# Side-chain requirements for a minibinder against RaiA

The site on ribosome-associated translation inhibitor RaiA from Bacteroidota poses two chemical problems at once. Its helical part presents aromatic and aliphatic side chains, while the adjoining strands mix aromatic rings with acidic and basic groups. A binder has to cover the nonpolar surface without leaving charges buried and unpaired.

Target sequence: MRLRIICDSELILQEFFKFNNTIKNIFMKYTDNISGIKINIEAVDISIGDDVRDTIGKVITRLSRFYDRIEWADIYLEDKKDKSTKQKQVSIRLGIPGNDPFASDYGDDFHALLTSVEDKLQKQLERR

The starting binder has 78 residues, arranged as two helices joined by a loop.

Starting sequence: MKELDKFAREFQRDSIKLLKKMKKIRKKLNRNMPKIPRKEYRAFRDSMEEVIEIILEIDEKLFELLEEALKEEEEAAQ

Predicted structure:
């Protein structure tokens, strides 16, 4: 009877896979380097696909062509799925000499939000 | 083996509770991003990620120990 309390290797493996996936789903992080710009992407409670990551790359590339002293970008994506709100959020902080421009927006589509935040950041960069 | 498996399950459960609390703190950090100096924001973020890495390392070690214990029991049963 005691010999039957030991988990078989398949059950043990399944539990460690499950735990690993749980951790990854709590915090999703990507890093990249585009034209010397260090990019850090954080997604909370969501998995972002290649299409959203590609859009982020295009946003950063366009901003870098507009302002050539961007050193890094911190990008934050959240999907607020509690019962009081269904809104997605995008936030971006750019590292430039002297100051760190920041913009965020809320909506239903990450692609549209990324474009909106890009426009806000471009306006801030234009004032410099 | 039973004791090790129980410890591993308890570790995973307690780690998930800790990480859920850390997630709430991380959300507050991100929502206050423009109020926090760049270096302090990044240090907080990096420290929280180090905790996650340590949890995953311990989980992997526990998995290895359970695998060894299971192999020993399979050999003894033959």
């Amino acid at each position: 009877m005691r010999l039957r309390i030991i988990c078989d290797s398949e059950l043990i493996l399944q539990e460690f896979f499950k735990f690993n996936n749980t951790i990854k789903n709590i915090f999703m992080k990507y890093t990249d380097n585009i034209s010397g710009i260090k990019i850090n992407i954080e997604a909370v409670d969501i998995s972002i696909g290649d299409d959203v990551r590609d859009t982020i790359g295009k946003v950063i590339t366009r901003l870098s062509r507009f302002y050539d002293r961007i050193e890094w970008a911190d990008i934050y994506l959240e999907d607020k799925k509690d019962k009081s709100t269904k809104q997605k959020q995008v936030s971006i902080r750019l590292g430039i000499p002297g100051n760190d421009p920041f913009a965020s927006d809320y909506g239903d589509d990450f692609h549209a939000l990324l474009t909106s935040v890009e426009d806000k950041l471009q306006k801030q960069l234009e004032r410099r | 083996m039973k004791e090790l498996d129980k410890f591993a399950r308890e570790f995973q459960r307690d780690s998930i509770k800790l990480l859920k609390k850390m997630k709430k703190i991380r959300k507050k950090l991100n929502r206050n991003m423009p109020k926090i100096p760049r270096k302090e924001y990044r240090a907080f973020r990096d420290s929280m990620e180090e905790v996650i890495e340590i949890i995953l390392e311990i989980d992997e070690k526990l998995f290895e120990l359970l695998e060894e214990a299971l192999k020993e029991e399979e050999e003894a049963a033959q």

All structures here are predicted, and every statement about binding rests on a computed assessment of their interfaces, not on measurement. Each mutant is made from, and compared with, the parent sequence, meaning the best design up to that point.

## Contacts along the binder's second helix

Binder Leu70 lies against target Asp8, Ser9 and Ile12, and the first mutant carries Leu70→Phe. Predicted affinity is essentially unchanged, so the parent sequence keeps leucine. The ring meets the same target residues, which suggests that there is room for a larger side chain but little more surface for it to bury.

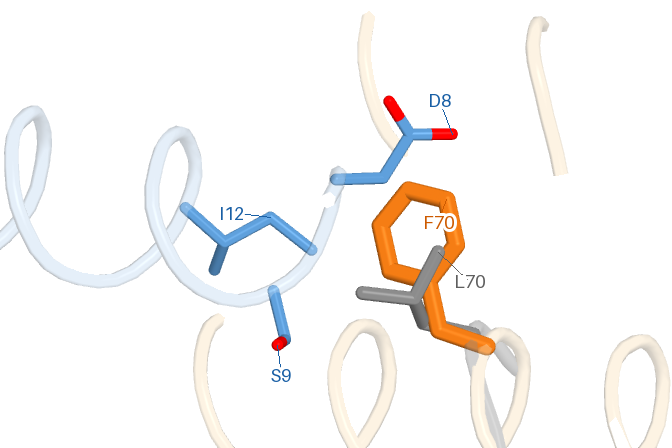
Leu70→Phe beside target Asp8, Ser9 and Ile12, with the old binder laid onto the new pose, the old side chain in gray, the new one in orange and target residues in blue. Only one of the repeated predictions is pictured each time, with dashes for its possible hydrogen bonds; a bond that most other predictions lack is treated as absent in the text.

The next mutant combines Lys23→Tyr, Leu62→Asp and Leu70→Ile. Binder Lys23 runs past target Ile26, Phe27 and Val44 to form a salt bridge with Asp45. Binder Leu62 grazes target Phe16, and Leu70 sits as before. The mutant ranks worse and is set aside. It cannot be placed reliably on the target, so its contacts are unknown. Losing a salt bridge and putting a carboxylate near an aromatic ring are both plausible costs.

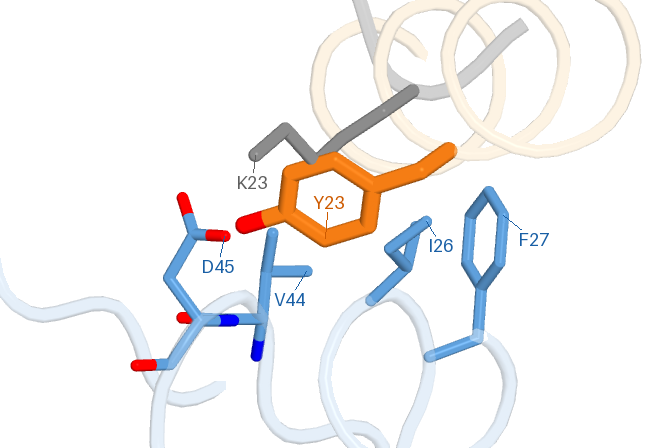
Lys23→Tyr overlaid on the parent's pose, with target Ile26, Phe27, Val44 and Asp45.

Arg38→Lys and Arg45→Ser alter two residues facing the target's strands. Binder Arg38 contacts target Trp72 and Asp100, while binder Arg45 pairs with target Asp74. The modelled interaction gets stronger, and both mutations enter the parent sequence. Lys38 keeps the tryptophan contact, and Ser45 forms a hydrogen bond to target Glu42. Binder Asp46 also gains a salt bridge to target Lys29, and binder Ile52 reaches target Ile23. A shorter residue at position 45 may let the helix settle more closely, although neither mutation is tested alone.

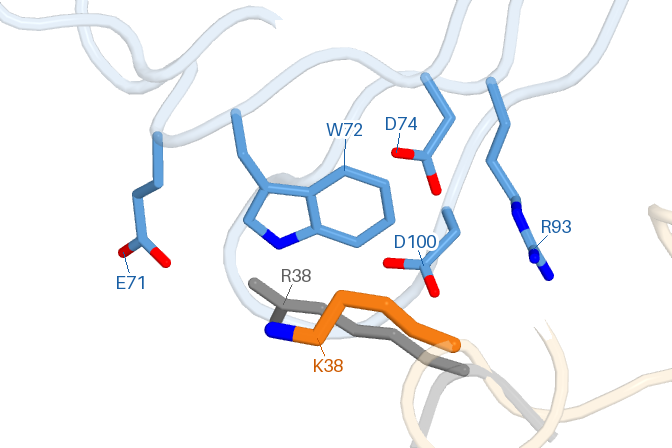
Arg38→Lys among target Trp72, Asp74, Arg93 and Asp100.

## The target's helical face around Phe16

Arg9→Lys, Asn30→Lys and Phe63→Leu are introduced together. In the parent, binder Arg9 touches target Glu15, binder Asn30 rests on target Tyr76, and binder Phe63 spans target Ile12, Leu13 and Phe16. This mutant is predicted to bind more weakly and is not retained. Lys9 forms a salt bridge with the glutamate and Lys30 stays against the tyrosine, but Leu63 no longer reaches target Ile12. Poorer coverage of that nonpolar patch may contribute, as may the loss of a backbone hydrogen bond from binder Ile36 to target Arg93.

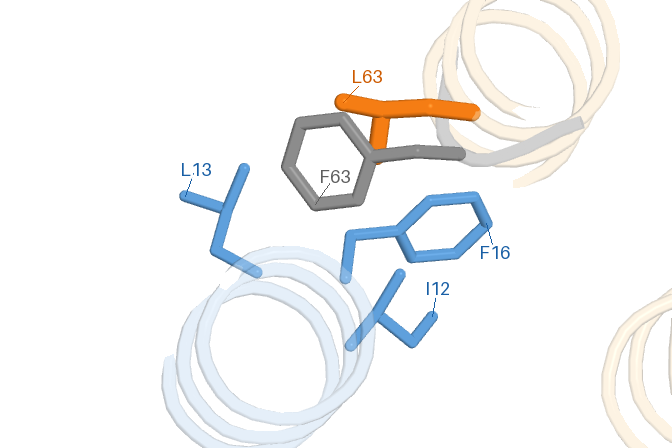
Phe63→Leu facing target Ile12, Leu13 and Phe16.

Another mutant pairs Arg9→His, next to target Glu15, with Asp59→Met, where the aspartate lies against target Phe16 and Phe19. Predicted affinity decreases sharply, and the parent sequence stands. No dependable model of the complex emerges. Methionine might seem a good match for two aromatic rings, and the available contacts do not explain the size of the loss or show which mutation causes it.

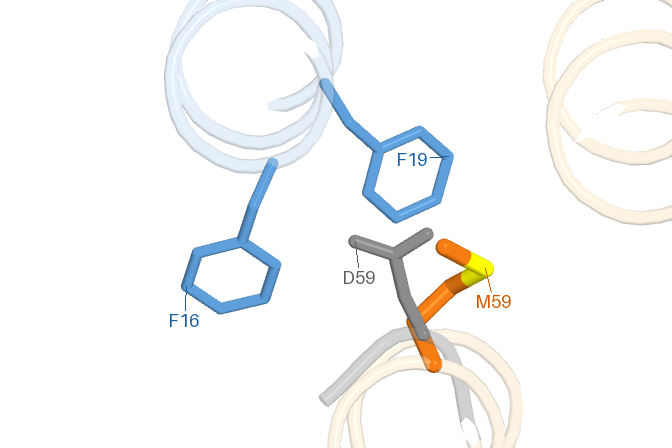
Asp59→Met with target Phe16 and Phe19.

## The binder's N-terminus and the flanks of its loop

Asp5→Leu and Arg31→Asp change binder residues that have no consistent target partner in the parent. They are accompanied by Lys38→Arg, which restores the starting residue beside target Trp72. The combination ranks better and becomes the parent sequence. Leu5 now covers target Ile12, Asp31 forms a salt bridge with target Lys80, and Arg38 adds one with target Asp74 while staying on the tryptophan. Each new side chain suits its neighbour chemically, so the gain cannot be assigned to any one of them.

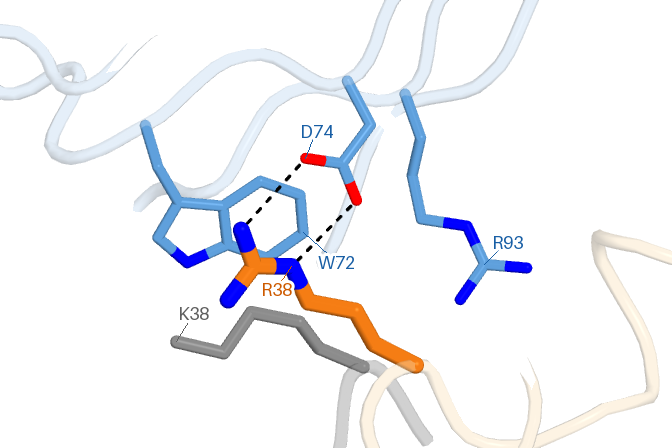
Lys38→Arg near target Trp72, Asp74 and Arg93.

Binder Tyr41 leans on target Tyr76 and is changed alone in the Tyr41→Leu mutant. Predicted affinity increases, and leucine is carried forward. Leu41 only brushes target Arg93. The salt bridge from binder Asp31 to target Lys80 disappears, as does the backbone hydrogen bond from binder Met33 to target Arg93. These contacts do not account for the improvement, though one possibility is that an aromatic ring crowds this part of the interface.

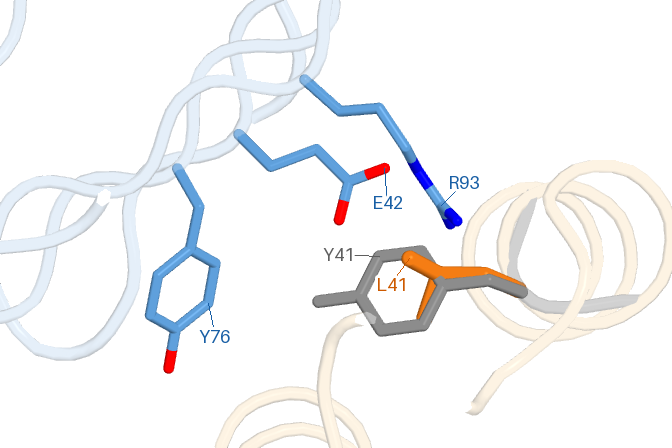
Tyr41→Leu with target Glu42, Tyr76 and Arg93.

## The second helix, from the target's strands to its N-terminus

Leu70→Pro replaces a binder residue whose contact in the current parent is target Ser9. The modelled interaction gets much weaker, and the mutation is dropped. The binder no longer has a well-defined position on the target. Proline lacks the backbone NH needed for helical hydrogen bonding, and because phenylalanine is tolerated here, a distorted helix is a likelier cause than a specific need for leucine.

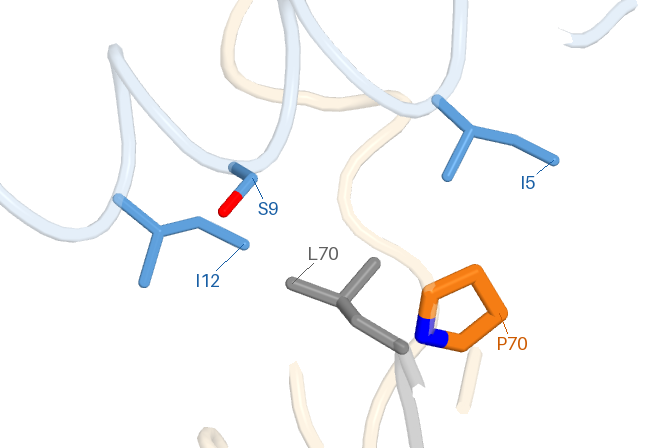
Leu70→Pro superimposed on the parent's pose, beside target Ile5, Ser9 and Ile12.

Ser45→His and Leu62→Ala affect, respectively, the hydrogen bond to target Glu42 and a nonpolar contact with target Phe16. The pair ranks far worse, leaving the parent sequence as it is. His45 keeps the hydrogen bond and also presses against target Phe27 and Lys29, whereas Ala62 scarcely reaches target Phe16. Binder Asn30 loses its contacts with target Tyr76 and Gln89. Added bulk at position 45 may displace the binder from the strands, and the shorter residue at 62 may leave the aromatic ring less well covered.

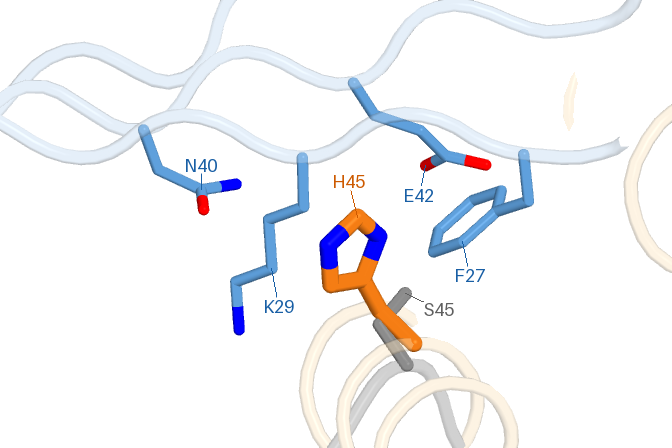
Ser45→His among target Phe27, Lys29, Asn40 and Glu42.

Near the binder's C-terminus, Glu73→Trp enlarges a residue that makes only marginal contact with target Ile5. The ranking hardly moves, and glutamate stays. Trp73 lies against target Met1 and Ile5, but elsewhere binder Lys27 loses its salt bridge to target Asp45 and approaches the like charge of target Lys80. The added burial may be offset by these shifts, or may simply count for little at the rim.

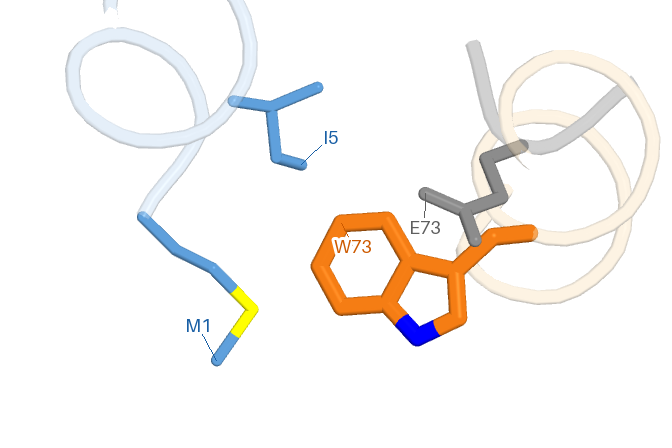
Glu73→Trp next to target Met1 and Ile5.

## The binder's loop and the patch around target Phe19

Arg9→Leu, Met33→Thr and Ile55→Tyr involve three separate areas. Binder Arg9 forms a salt bridge with target Glu15, Met33 in the binder's loop rests on target Arg93 and Phe102, and binder Ile55 meets target Phe19. The mutant is predicted to bind far more weakly and is discarded. Its bound arrangement is too uncertain to interpret. A lost charge pair, a shorter loop side chain and crowding at the phenylalanine could each play a part.

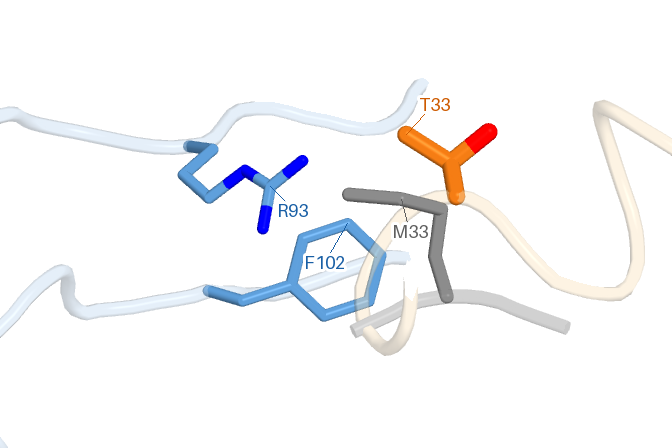
Met33→Thr laid onto the parent's pose, with target Arg93 and Phe102.

Arg9→Tyr with Asp59→Phe exchanges two charged residues for aromatic ones. The arginine pairs with target Glu15, and the aspartate adjoins target Phe16 and Phe19. A large decrease in predicted affinity follows, so neither mutation is kept. Tyr9 finds no lasting partner, while Phe59 contacts target Phe19, Asn20 and Ile23 and leaves Phe16. The ring may be too large for the space that aspartate occupies, but both mutants at position 59 also remove Arg9, so the two effects cannot be separated.

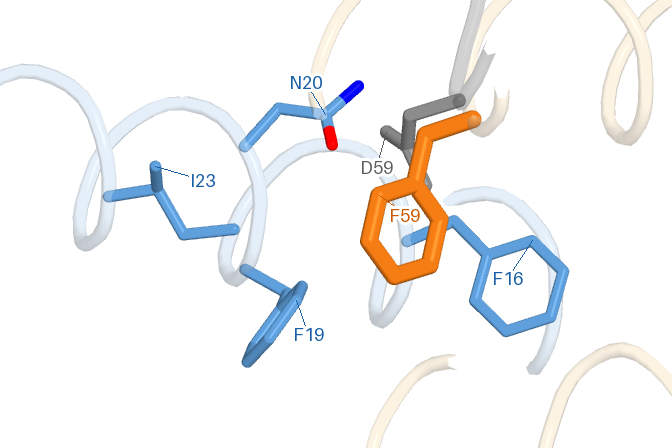
Asp59→Phe with target Phe16, Phe19, Asn20 and Ile23.

## The centre and the rim of the interface

In the middle of the second helix, Met48→Pro and Glu49→Leu replace a residue touching target Phe27 and one forming a salt bridge with target Lys29. The modelled interaction gets weaker, and the parent sequence is retained. Pro48 still meets the phenylalanine, and Leu49 contacts both target residues. The extra nonpolar contact probably fails to repay the lost charge pair, the strain of proline within a helix, or both.

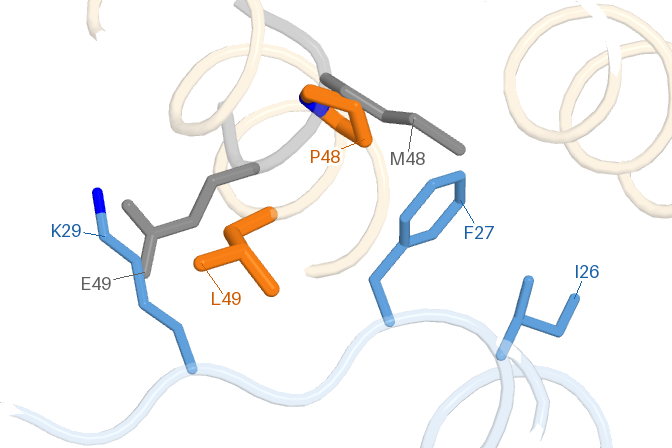
Glu49→Leu and Met48→Pro opposite target Ile26, Phe27 and Lys29.

Ala77→Arg places a long, charged side chain at the binder's tip, where alanine has no persistent contact with the target. Predicted binding stays about level, and the parent keeps alanine. Arg77 reaches target Met1 but also comes near the positive charge of target Arg4. A small gain and a small repulsion may cancel.

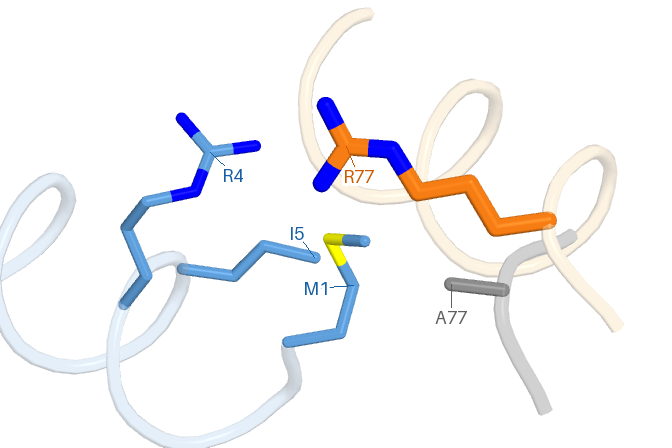
Ala77→Arg near target Met1, Arg4 and Ile5, with the old binder overlaid on the new pose.

Ile16→Thr, Leu41→Phe and Met48→Leu make up the next mutant. Binder Ile16 sits against target Phe19 and Thr22, binder Leu41 skims target Arg93, and binder Met48 contacts target Phe27. The mutant ranks far worse and is not carried forward. Thr16 and Leu48 retain only slight contact with their respective phenylalanines, and binder Leu19 loses target Ile23, which suggests a looser nonpolar core. Phe41 touches target Tyr76 as the earlier tyrosine does, so an aromatic ring here may again be a burden.

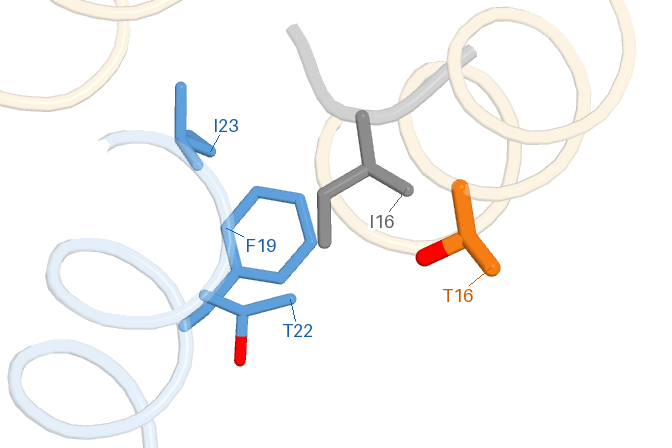
Ile16→Thr beside target Phe19, Thr22 and Ile23.

## The acidic patch at target Glu42 and Asp45

Lys23→Gln and Ser45→Asp both alter partners of target carboxylates. Binder Lys23 lies along target Ile26 and Val44 and pairs with target Asp45, while binder Ser45 bonds to target Glu42. Predicted affinity is about the same, and the parent sequence does not change. Gln23 preserves the packing and forms hydrogen bonds to target Asp45 and the backbone of target Ile26, which may stand in for the salt bridge. The new binder aspartate touches target Phe27 and sits close to the like charge of target Glu42. A new salt bridge from binder Arg42 to that glutamate may compensate.

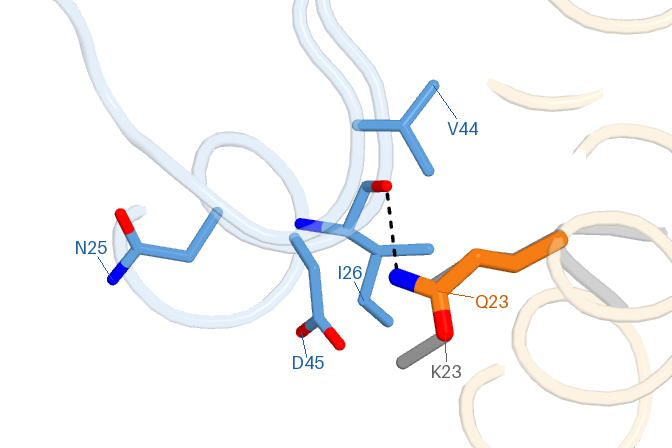
Lys23→Gln with target Asn25, Ile26, Val44 and Asp45.

Gln12→Met and Arg26→Leu make the first helix less polar. Binder Gln12 rests on target Phe19, and binder Arg26 lies against target Tyr76 while forming a salt bridge with target Glu42. The modelled interaction becomes far weaker, and both mutations are rejected. The prediction does not settle on a trustworthy complex. Depriving the target glutamate of its arginine partner is a reasonable explanation, although a contribution from Met12 cannot be excluded.

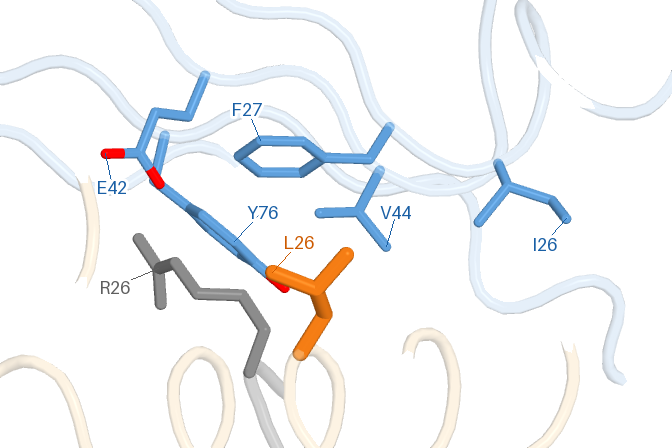
Arg26→Leu placed on the parent's pose, with target Phe27, Glu42, Val44 and Tyr76.

## The interface as a whole

The best design in the series is the parent sequence established by the Tyr41→Leu mutant. It differs from the start by Asp5→Leu, Arg31→Asp, Tyr41→Leu and Arg45→Ser, with position 38 back at arginine. It ranks far better than the starting binder, and its interface is predicted with confidence.

Final sequence: MKELLKFAREFQRDSIKLLKKMKKIRKKLNDNMPKIPRKELRAFSDSMEEVIEIILEIDEKLFELLEEALKEEEEAAQ

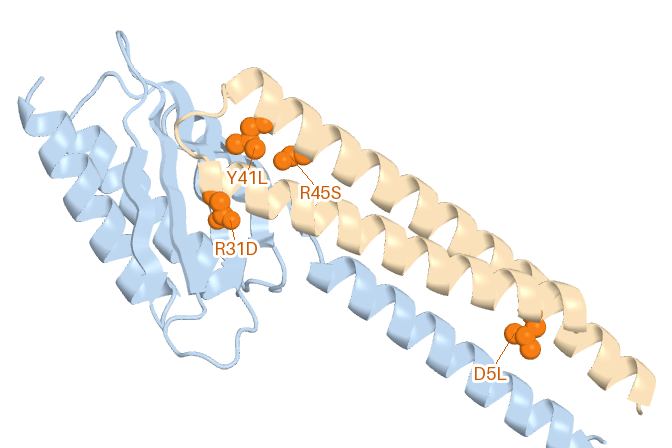
The whole final complex, with the target in pale blue, the binder in pale orange and the side chains that differ from the start as orange spheres.

On the target's helical face, the predictions favor continuous nonpolar coverage. Binder Leu5, Leu62, Phe63 and Leu66 cover the patch formed by target Ile12, Leu13 and Phe16. Binder Ile16, Leu19, Met48, Ile52, Ile55 and Leu56 extend that coverage from target Phe19 to Phe27. Mutants that shrink positions 16, 62 or 63 rank lower, although each carries other mutations too.

Around this core, the favored design matches the target's charges. Binder Arg9 pairs with target Glu15, Arg26 with target Glu42, Lys23 and Lys27 with target Asp45, Arg38 with target Asp74, and Asp46 and Glu49 with target Lys29. A hydrogen-bonding glutamine appears acceptable at position 23. The binder's loop adds backbone hydrogen bonds to target Arg93 and sets Met33 and Pro34 against target Phe102. Nearby, the predictions favor a small polar residue at binder position 45 and leucine over an aromatic ring at 41, the only gain traced to a single mutation.

The predictions argue against proline within the second helix and against trading salt-bridging residues for nonpolar ones. Larger side chains at binder positions 70, 73 and 77 bring no clear predicted benefit, even where they add contacts.